What a nanobody needs to hold one face of a small phage protein

The surface this binder covers is a shallow patch with two characters. Its middle is greasy, formed by side chains from strands and a helix, while its rim is polar, with acidic residues, a lysine, and loops whose backbone is open to hydrogen bonding. The target is the nonstructural protein of a Microviridae sp., a member of a family of small single-stranded DNA phages, and the sequence shown may be only one domain of it. The binder is a nanobody. The structures and the binding outcomes described here are all computed; nothing has been measured.

Target sequence: MGVHAPSSSIKGHNMTNQMYSIYDEIIQTYNLPFTAINDADAMRMFYNASLNEDTTLHKSPTDFTLYYVAEYNSDTGSYNNITPPKQIIKLTSLNQQNQINE

Starting binder sequence: QVQLQESGGGLVQAGGSLRLSCAASGTITSNYVDGWYRQAPGKQREWVAGITTGGSTKYADFVKGRFTISRDNAKNTVFLQMNSLKPEDTAVYYCNRRHPLRVMEPSPWGKGTQVTVSS

Here is the predicted structure of the unmutated complex.
């Protein structure tokens, strides 16, 4: 019996299935989630996005906070919500850690 | 390709009023949130007010009922009515349109309009 393999047929231990969202404090809305390996990887992605001068992340960093919101199980196609979402870091705190120009 | 253009700024005495306009041009097909921000020299840009496409509004605490944000969807224009102006309100006022779900994408900002409130 062969394995039917969509792109997710690899072992069930989830290395990249943590899901994060940037929370917009002004409009009180979670942005579309993205996956990362762990909190540090998500923080790196958040910081790198804020370096783009054409984004609101760059222009008004006080508006945004990173949250851990779910796990996605690639074996079953299901989500396990983190309830309540776990606050990881405010963008202003992350910018201070990385000494970004204001 | 959306462009935002602010207008309506100027010099006004304390206690006066101004009405700012933010006209959007270009092709727009998605739900969004429009907002007004301000930036005084040497200060960080701060949020003033926001409005959804459905008309829901929110204001920064320092507004204290003096400003009203509104929109005219037919003209694709957002307004900020500013009453009881104080010298502390002197700043460049910017409008911004933000996608509520895709903040990592570039979002349009206007070039700003100067508001100067003299005592």

Residues are numbered sequentially along each chain, so the binder's numbers may differ from standard antibody schemes. The binder's third loop, CDR3, does most of the work. Its Val103 and Met104 sit in the greasy middle, near the target's Ile22, Phe34, Leu57 and Phe64. Its Arg98 forms salt bridges with the target's Asp24 and Asp63, and Leu101, Arg102 and Ser107 bond along the target's loops. This starting design is the first baseline, and each edit below is judged against the baseline of its moment.

Do p.Pro100Arg and p.Val103Ile, both in CDR3, weaken the interaction between the binder and the target? No, the interaction is predicted to be essentially unaffected, and the baseline stays. Pro100 only grazes the target's Ile27 to Asn31 stretch, whereas Arg100 gains a backbone hydrogen bond to Asn31. Ile103 keeps Val103's greasy contacts and its backbone bond to Asn31, and also reaches Thr56. These modelled gains bring no visible benefit.

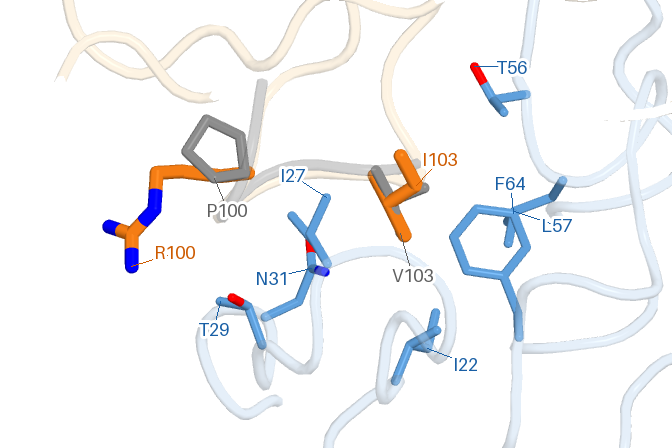
p.Pro100Arg and p.Val103Ile, with the old side chains in gray, the new ones in orange and target residues including Ile22, Asn31, Leu57 and Phe64 in blue. The close-ups each come from a single predicted structure, whose polar contacts are dashed; only those that persist from model to model count as bonds in the text.

Would the p.Glu105Asp variant bind the target less well than the baseline? No, about as well, by prediction, so the baseline is unchanged. Residue 105 is in CDR3 but has only a marginal contact with the target's Thr55, before and after. The edit shortens the side chain and keeps its negative charge, so little probably changes for the target.

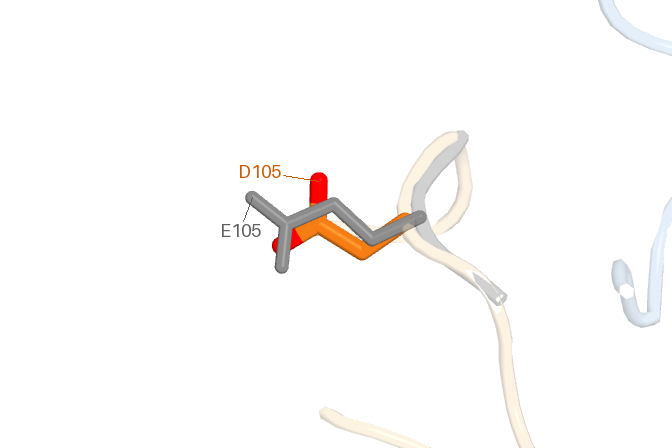
p.Glu105Asp, with no target residue close enough to be drawn.

How would you describe the impact of p.Leu101Ile on binding? Positive, most likely: the design is predicted to bind better, and Ile101 joins the baseline. This CDR3 residue lies against the target's Leu32 and shares a backbone-to-backbone hydrogen bond with it. Both features are the same after the edit, so the listed contacts don't explain the gain. The different side-chain shape may simply fit better here, but that is a guess.

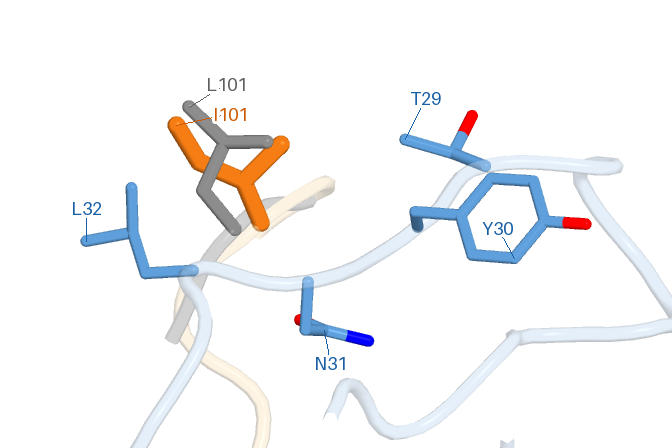
p.Leu101Ile beside the target's Thr29, Tyr30, Asn31 and Leu32.

Can you tell me whether p.Arg98His together with p.Ile101Arg improves or worsens binding to the target? It worsens it, by a large predicted margin, and neither edit is kept. In the baseline, Arg98 bridges the target's Asp24 and Asp63 and touches Ile27, while Ile101 covers Leu32. The edited complex can't be modelled reliably, so there are no new contacts to compare. One likely factor is that histidine carries less positive charge than arginine for those two acids, though the pair can't be separated.

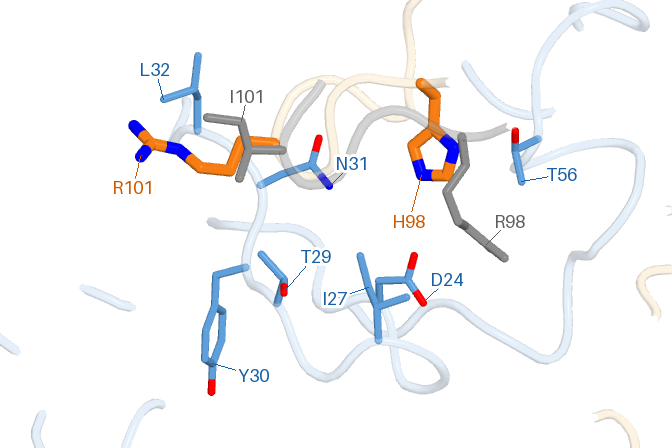
p.Arg98His and p.Ile101Arg, with target residues including Asp24, Ile27, Asn31 and Leu32.

Is the variant with p.Arg98Gln and p.Met104Tyr worth synthesizing if my goal is a stronger predicted interaction? No, it probably binds far worse, and the baseline stands. Arg98 again loses its charge, this time to a neutral glutamine. Met104, at the greasy centre against the target's Ile22, Phe34 and Ala49, becomes a bulkier, more polar tyrosine. The model doesn't settle on a dependable arrangement, so either edit could be responsible; losing the charge opposite two acids is a plausible part of it.

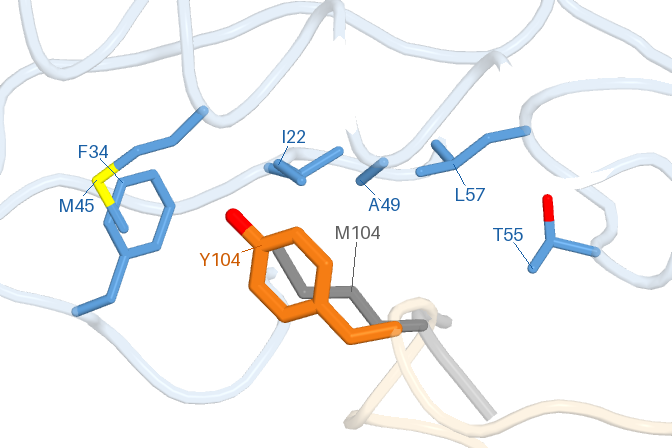
p.Met104Tyr near the target's Ile22, Phe34, Ala49 and Leu57.

Predict the consequence of p.Val103Leu plus p.Met104Val for target engagement. Probably much weaker engagement, so both are dropped. These neighbours fill the target's greasy middle: Val103 meets Ile22, Asn31, Leu57 and Phe64, and Met104 meets Ile22, Phe34 and Ala49. Both replacements are still greasy, which suggests that size and shape matter here as well as water-avoidance. With no trustworthy placement of the edited binder, the blame can't be divided.

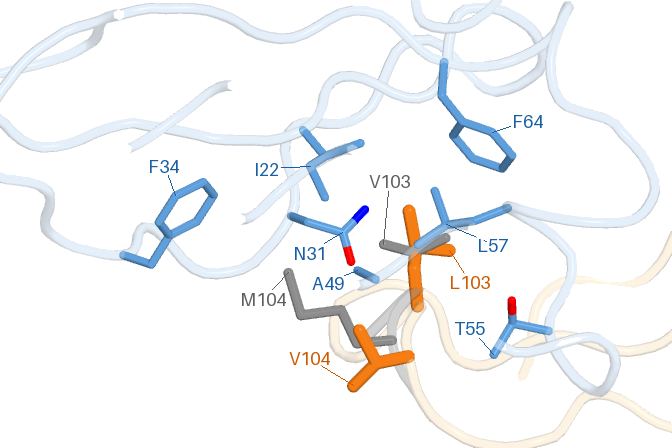
p.Val103Leu and p.Met104Val, with target residues including Ile22, Phe34, Leu57 and Phe64.

Do p.Val33Met, in CDR1, and p.Met104Ile, in CDR3, weaken the interaction between the binder and the target? Yes, the interaction is predicted to weaken, and the baseline is kept. Met33 still rests on the target's Ile27, as Val33 does. Ile104, however, has only faint contacts where Met104 sits firmly against Ile22, Phe34 and Ala49. Arg98 gains contact with Asp24 and Ile26, while Trp109 loses Thr56. The shorter reach of isoleucine at 104 is a reasonable suspect, not a proven one, since the edits come together.

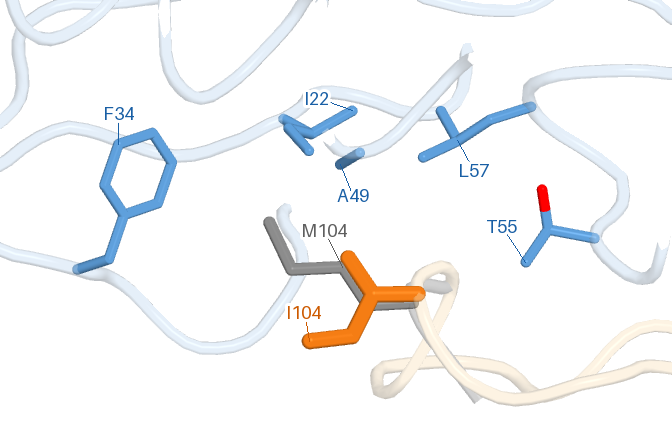
p.Met104Ile beside the target's Ile22, Phe34, Ala49, Thr55 and Leu57.

Would the p.Val103Ile variant bind the target less well than the baseline? Yes, less well, according to the prediction, so Val103 stays. The edit is now alone, on a baseline that carries Ile101. Ile103 has the same modelled contacts as Val103: Ile22, Asn31, Leu57 and Phe64, plus the backbone bond to Asn31. Nothing in that list accounts for the loss.

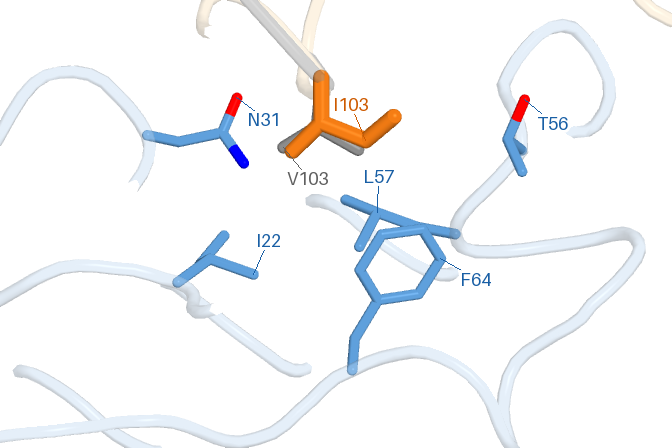
p.Val103Ile among the target's Ile22, Asn31, Thr56, Leu57 and Phe64.

How would you describe the impact of p.Asn96Ser and p.Ser107Asn on binding? Positive, most likely; the design is predicted to bind better, and both edits enter the baseline. Asn96 has a marginal contact with the target's Thr56 that Ser96 loses. Ser107 already bonds to Asp54 through its backbone and to Thr56. Asn107 keeps those bonds and adds a side-chain hydrogen bond to the backbone of Thr56, a likely source of the gain. There are costs elsewhere, as Tyr37 and Arg98 both lose their bonds to Asp63, and the pair doesn't show which edit matters.

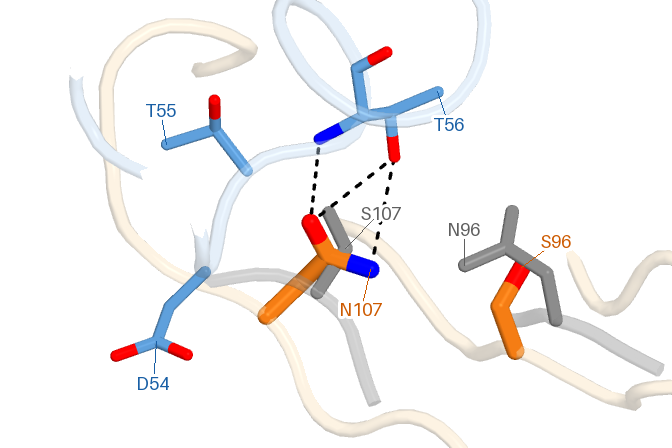
p.Asn96Ser and p.Ser107Asn near the target's Asp54, Thr55 and Thr56.

Can you tell me whether p.Ile101Arg with p.Asn107Leu improves or worsens binding to the target? It worsens it severely, by prediction, and the baseline holds. Ile101 lies against the target's Asn31 and Leu32, and Asn107 holds Asp54 and Thr56. The edited complex has no reliable modelled placement. Leucine's side chain can't form hydrogen bonds, so the hold on Thr56 is probably lost, but the arginine at 101 may hurt too.

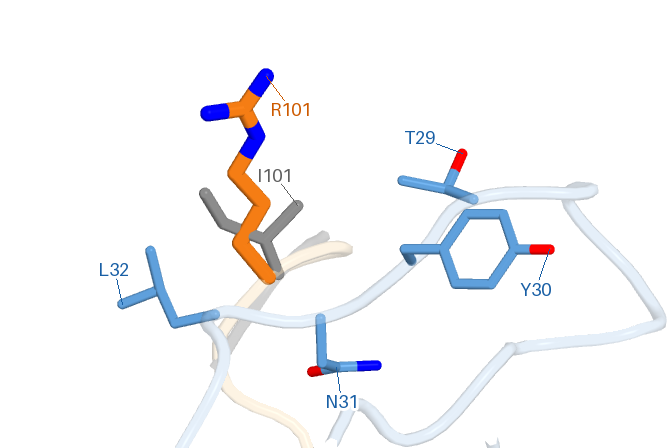
p.Ile101Arg beside the target's Thr29, Tyr30, Asn31 and Leu32.

Is the variant with p.Lys58Tyr and p.Val103Ile worth synthesizing if my goal is a stronger predicted interaction? Yes, likely worth it: binding is predicted to improve, and both edits are carried forward. In CDR2, Lys58 bonds to the backbone of the target's Ile26 and rests on that residue; Tyr58 gives that up to lie against Ile27. Ile103 keeps Val103's contacts and adds Thr56. An aromatic ring suits a greasy neighbour such as Ile27, which may help, though the edits aren't separated. Ile103 alone looked worse on an earlier baseline, so its value seems to depend on its surroundings.

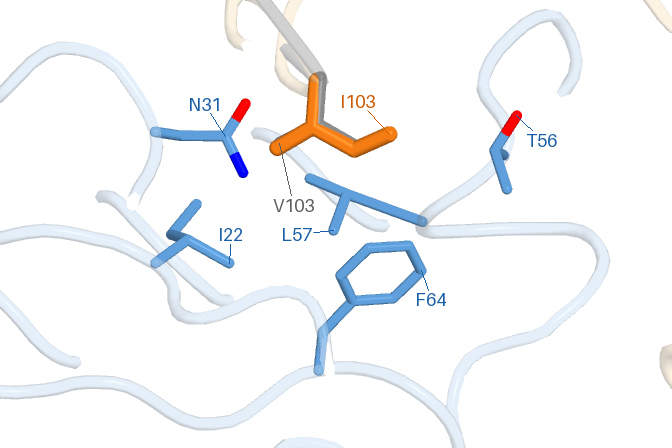
p.Val103Ile, with the target's Ile22, Asn31, Thr56, Leu57 and Phe64.

Predict the consequence of p.Pro106Tyr for target engagement. Probably much weaker engagement, so Pro106 remains. Residue 106, late in CDR3, touches the target's Asp54 before and after. The model even restores the bonds from Tyr37 and Arg98 to Asp63, while Ile101 loses Asn31 and Ile103 loses Thr56. Those changes don't explain so large a drop.

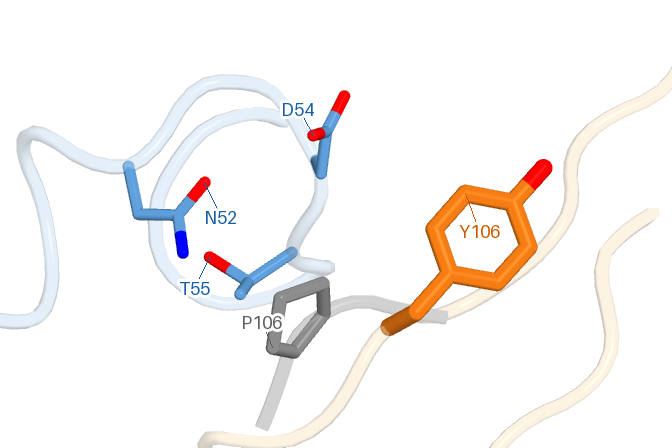
p.Pro106Tyr near the target's Asn52, Asp54 and Thr55.

Do p.Pro100Ile and p.Ile101Leu weaken the interaction between the binder and the target? No, it is predicted to be essentially unaffected, and the baseline doesn't change. Ile100 gains contact with the target's Ile27. Leu101 keeps Leu32 but gives up Asn31, and the neighbouring Arg102 no longer touches Leu32. Small gains and losses may offset one another.

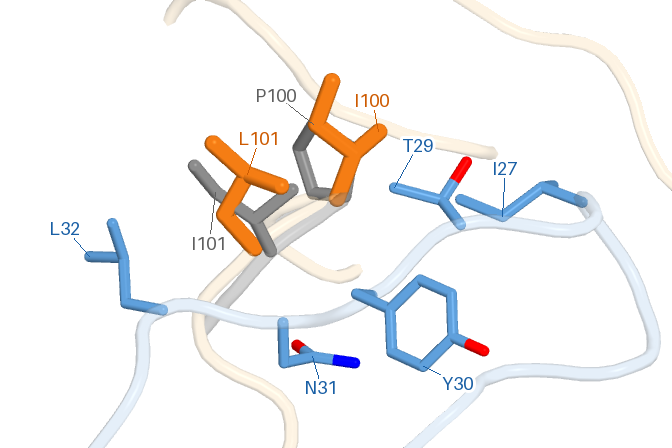
p.Pro100Ile and p.Ile101Leu, with target residues including Ile27, Asn31 and Leu32.

Would the p.Ile101Leu variant bind the target less well than the baseline? No, about as well, as far as the prediction can tell, and Ile101 is retained. As in the previous design, residue 101 loses Asn31 and Arg102 loses Leu32, while the backbone bond from 101 to Leu32 survives. Leucine and isoleucine are similarly greasy, so near-equivalence is plausible, even though the opposite swap helped on the starting design.

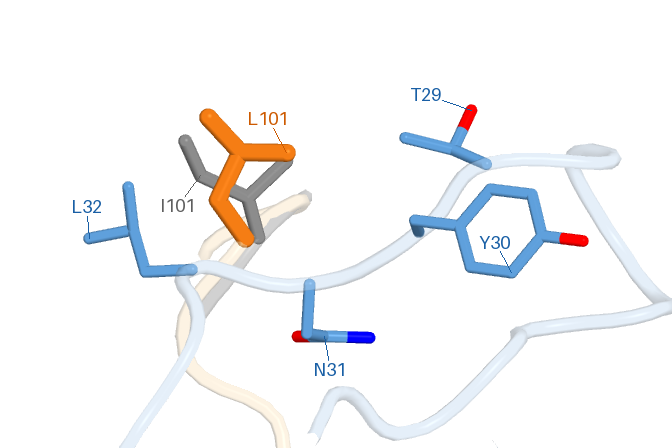
p.Ile101Leu beside the target's Thr29, Tyr30, Asn31 and Leu32.

How would you describe the impact of p.Ile101Val and p.Ile103His on binding? Strongly negative, most likely, and neither is kept. Val101 is a modest trim, but His103 puts a polar ring where Ile103 meets the target's Ile22, Leu57 and Phe64. That mismatch is the likelier problem, although the pair is untested separately and the edited complex has no dependable model.

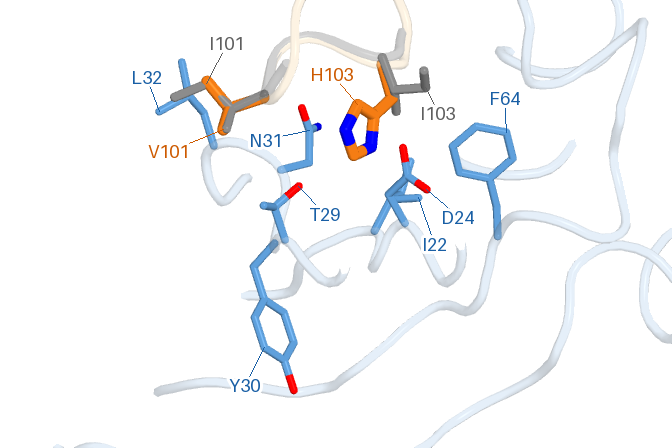
p.Ile101Val and p.Ile103His, with target residues including Ile22, Asn31, Leu32 and Phe64.

Can you tell me whether p.Asn107Ser improves or worsens binding to the target? It worsens it, with a large predicted loss, so Asn107 stays. This single edit isolates the position. Ser107 keeps the backbone bond to Asp54 but loses both hydrogen bonds to Thr56. Tyr37 gains contact with Thr56 as Trp109 loses it. The shorter serine probably can't replace what asparagine provides here.

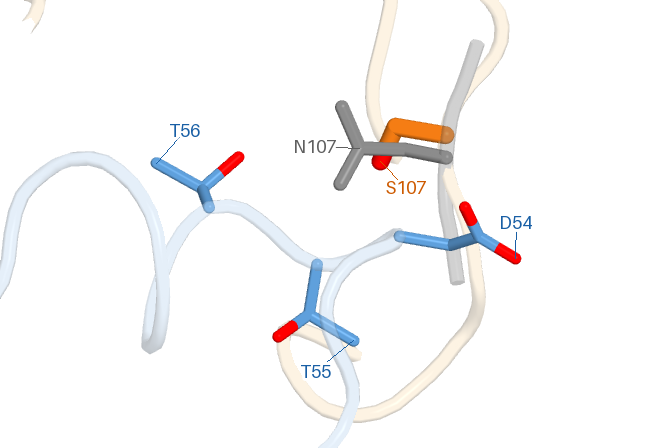
p.Asn107Ser near the target's Asp54, Thr55 and Thr56.

Is the variant with p.Tyr58Asn and p.Arg102Gly worth synthesizing if my goal is a stronger predicted interaction? No, it probably binds far worse, and the baseline is unchanged. Tyr58 lies against the target's Ile27, while Arg102 covers Leu32 and bonds to Asn31 through its backbone. Asparagine has no aromatic ring and glycine has no side chain, so greasy contact is probably lost, but the model can't place this complex reliably or say which edit costs more.

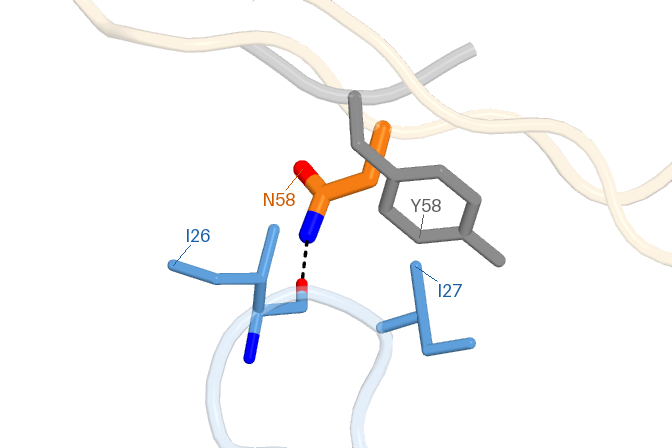
p.Tyr58Asn near the target's Ile26 and Ile27.

The best design overall is therefore the last baseline, with p.Lys58Tyr, p.Asn96Ser, p.Leu101Ile, p.Val103Ile and p.Ser107Asn. It is predicted to bind far better than the starting design.

Final binder sequence: QVQLQESGGGLVQAGGSLRLSCAASGTITSNYVDGWYRQAPGKQREWVAGITTGGSTYYADFVKGRFTISRDNAKNTVFLQMNSLKPEDTAVYYCSRRHPIRIMEPNPWGKGTQVTVSS

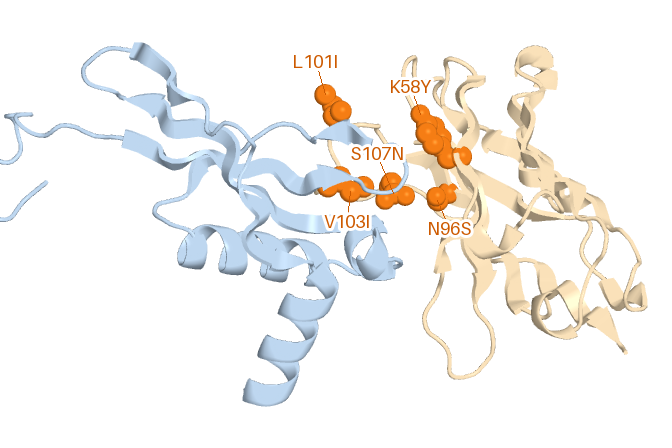
The whole final complex, with the target in pale blue, the binder in pale orange and the side chains that differ from the start as orange spheres.

What does this target want from a binder? The predictions favor a greasy, well-fitted CDR3 centre. Position 104 is best left as methionine, since every design that changes it is predicted to do worse, though always alongside another edit. Position 103 favors valine or isoleucine, which trade places depending on context, while the designs with leucine or histidine there are predicted to fail, each with a second edit present. Position 101 accepts isoleucine or leucine, while both designs with arginine there do badly, again in company.

Around that centre, polar groups need partners. Asn107, which can bond to Thr56, has the clearest support, because reverting it alone is costly in the predictions. A positive charge at 98, facing Asp24, looks worth keeping, though it was only ever changed in company. Tyr58 beside Ile27 is promising but never isolated. Pro106 should stay, for reasons the contacts don't reveal. Positions 100 and 105 tolerate the changes tried, so they offer little to gain. Above all, the predictions favor keeping polar or poorly fitting side chains out of the greasy middle, and keeping the bonds to Thr56.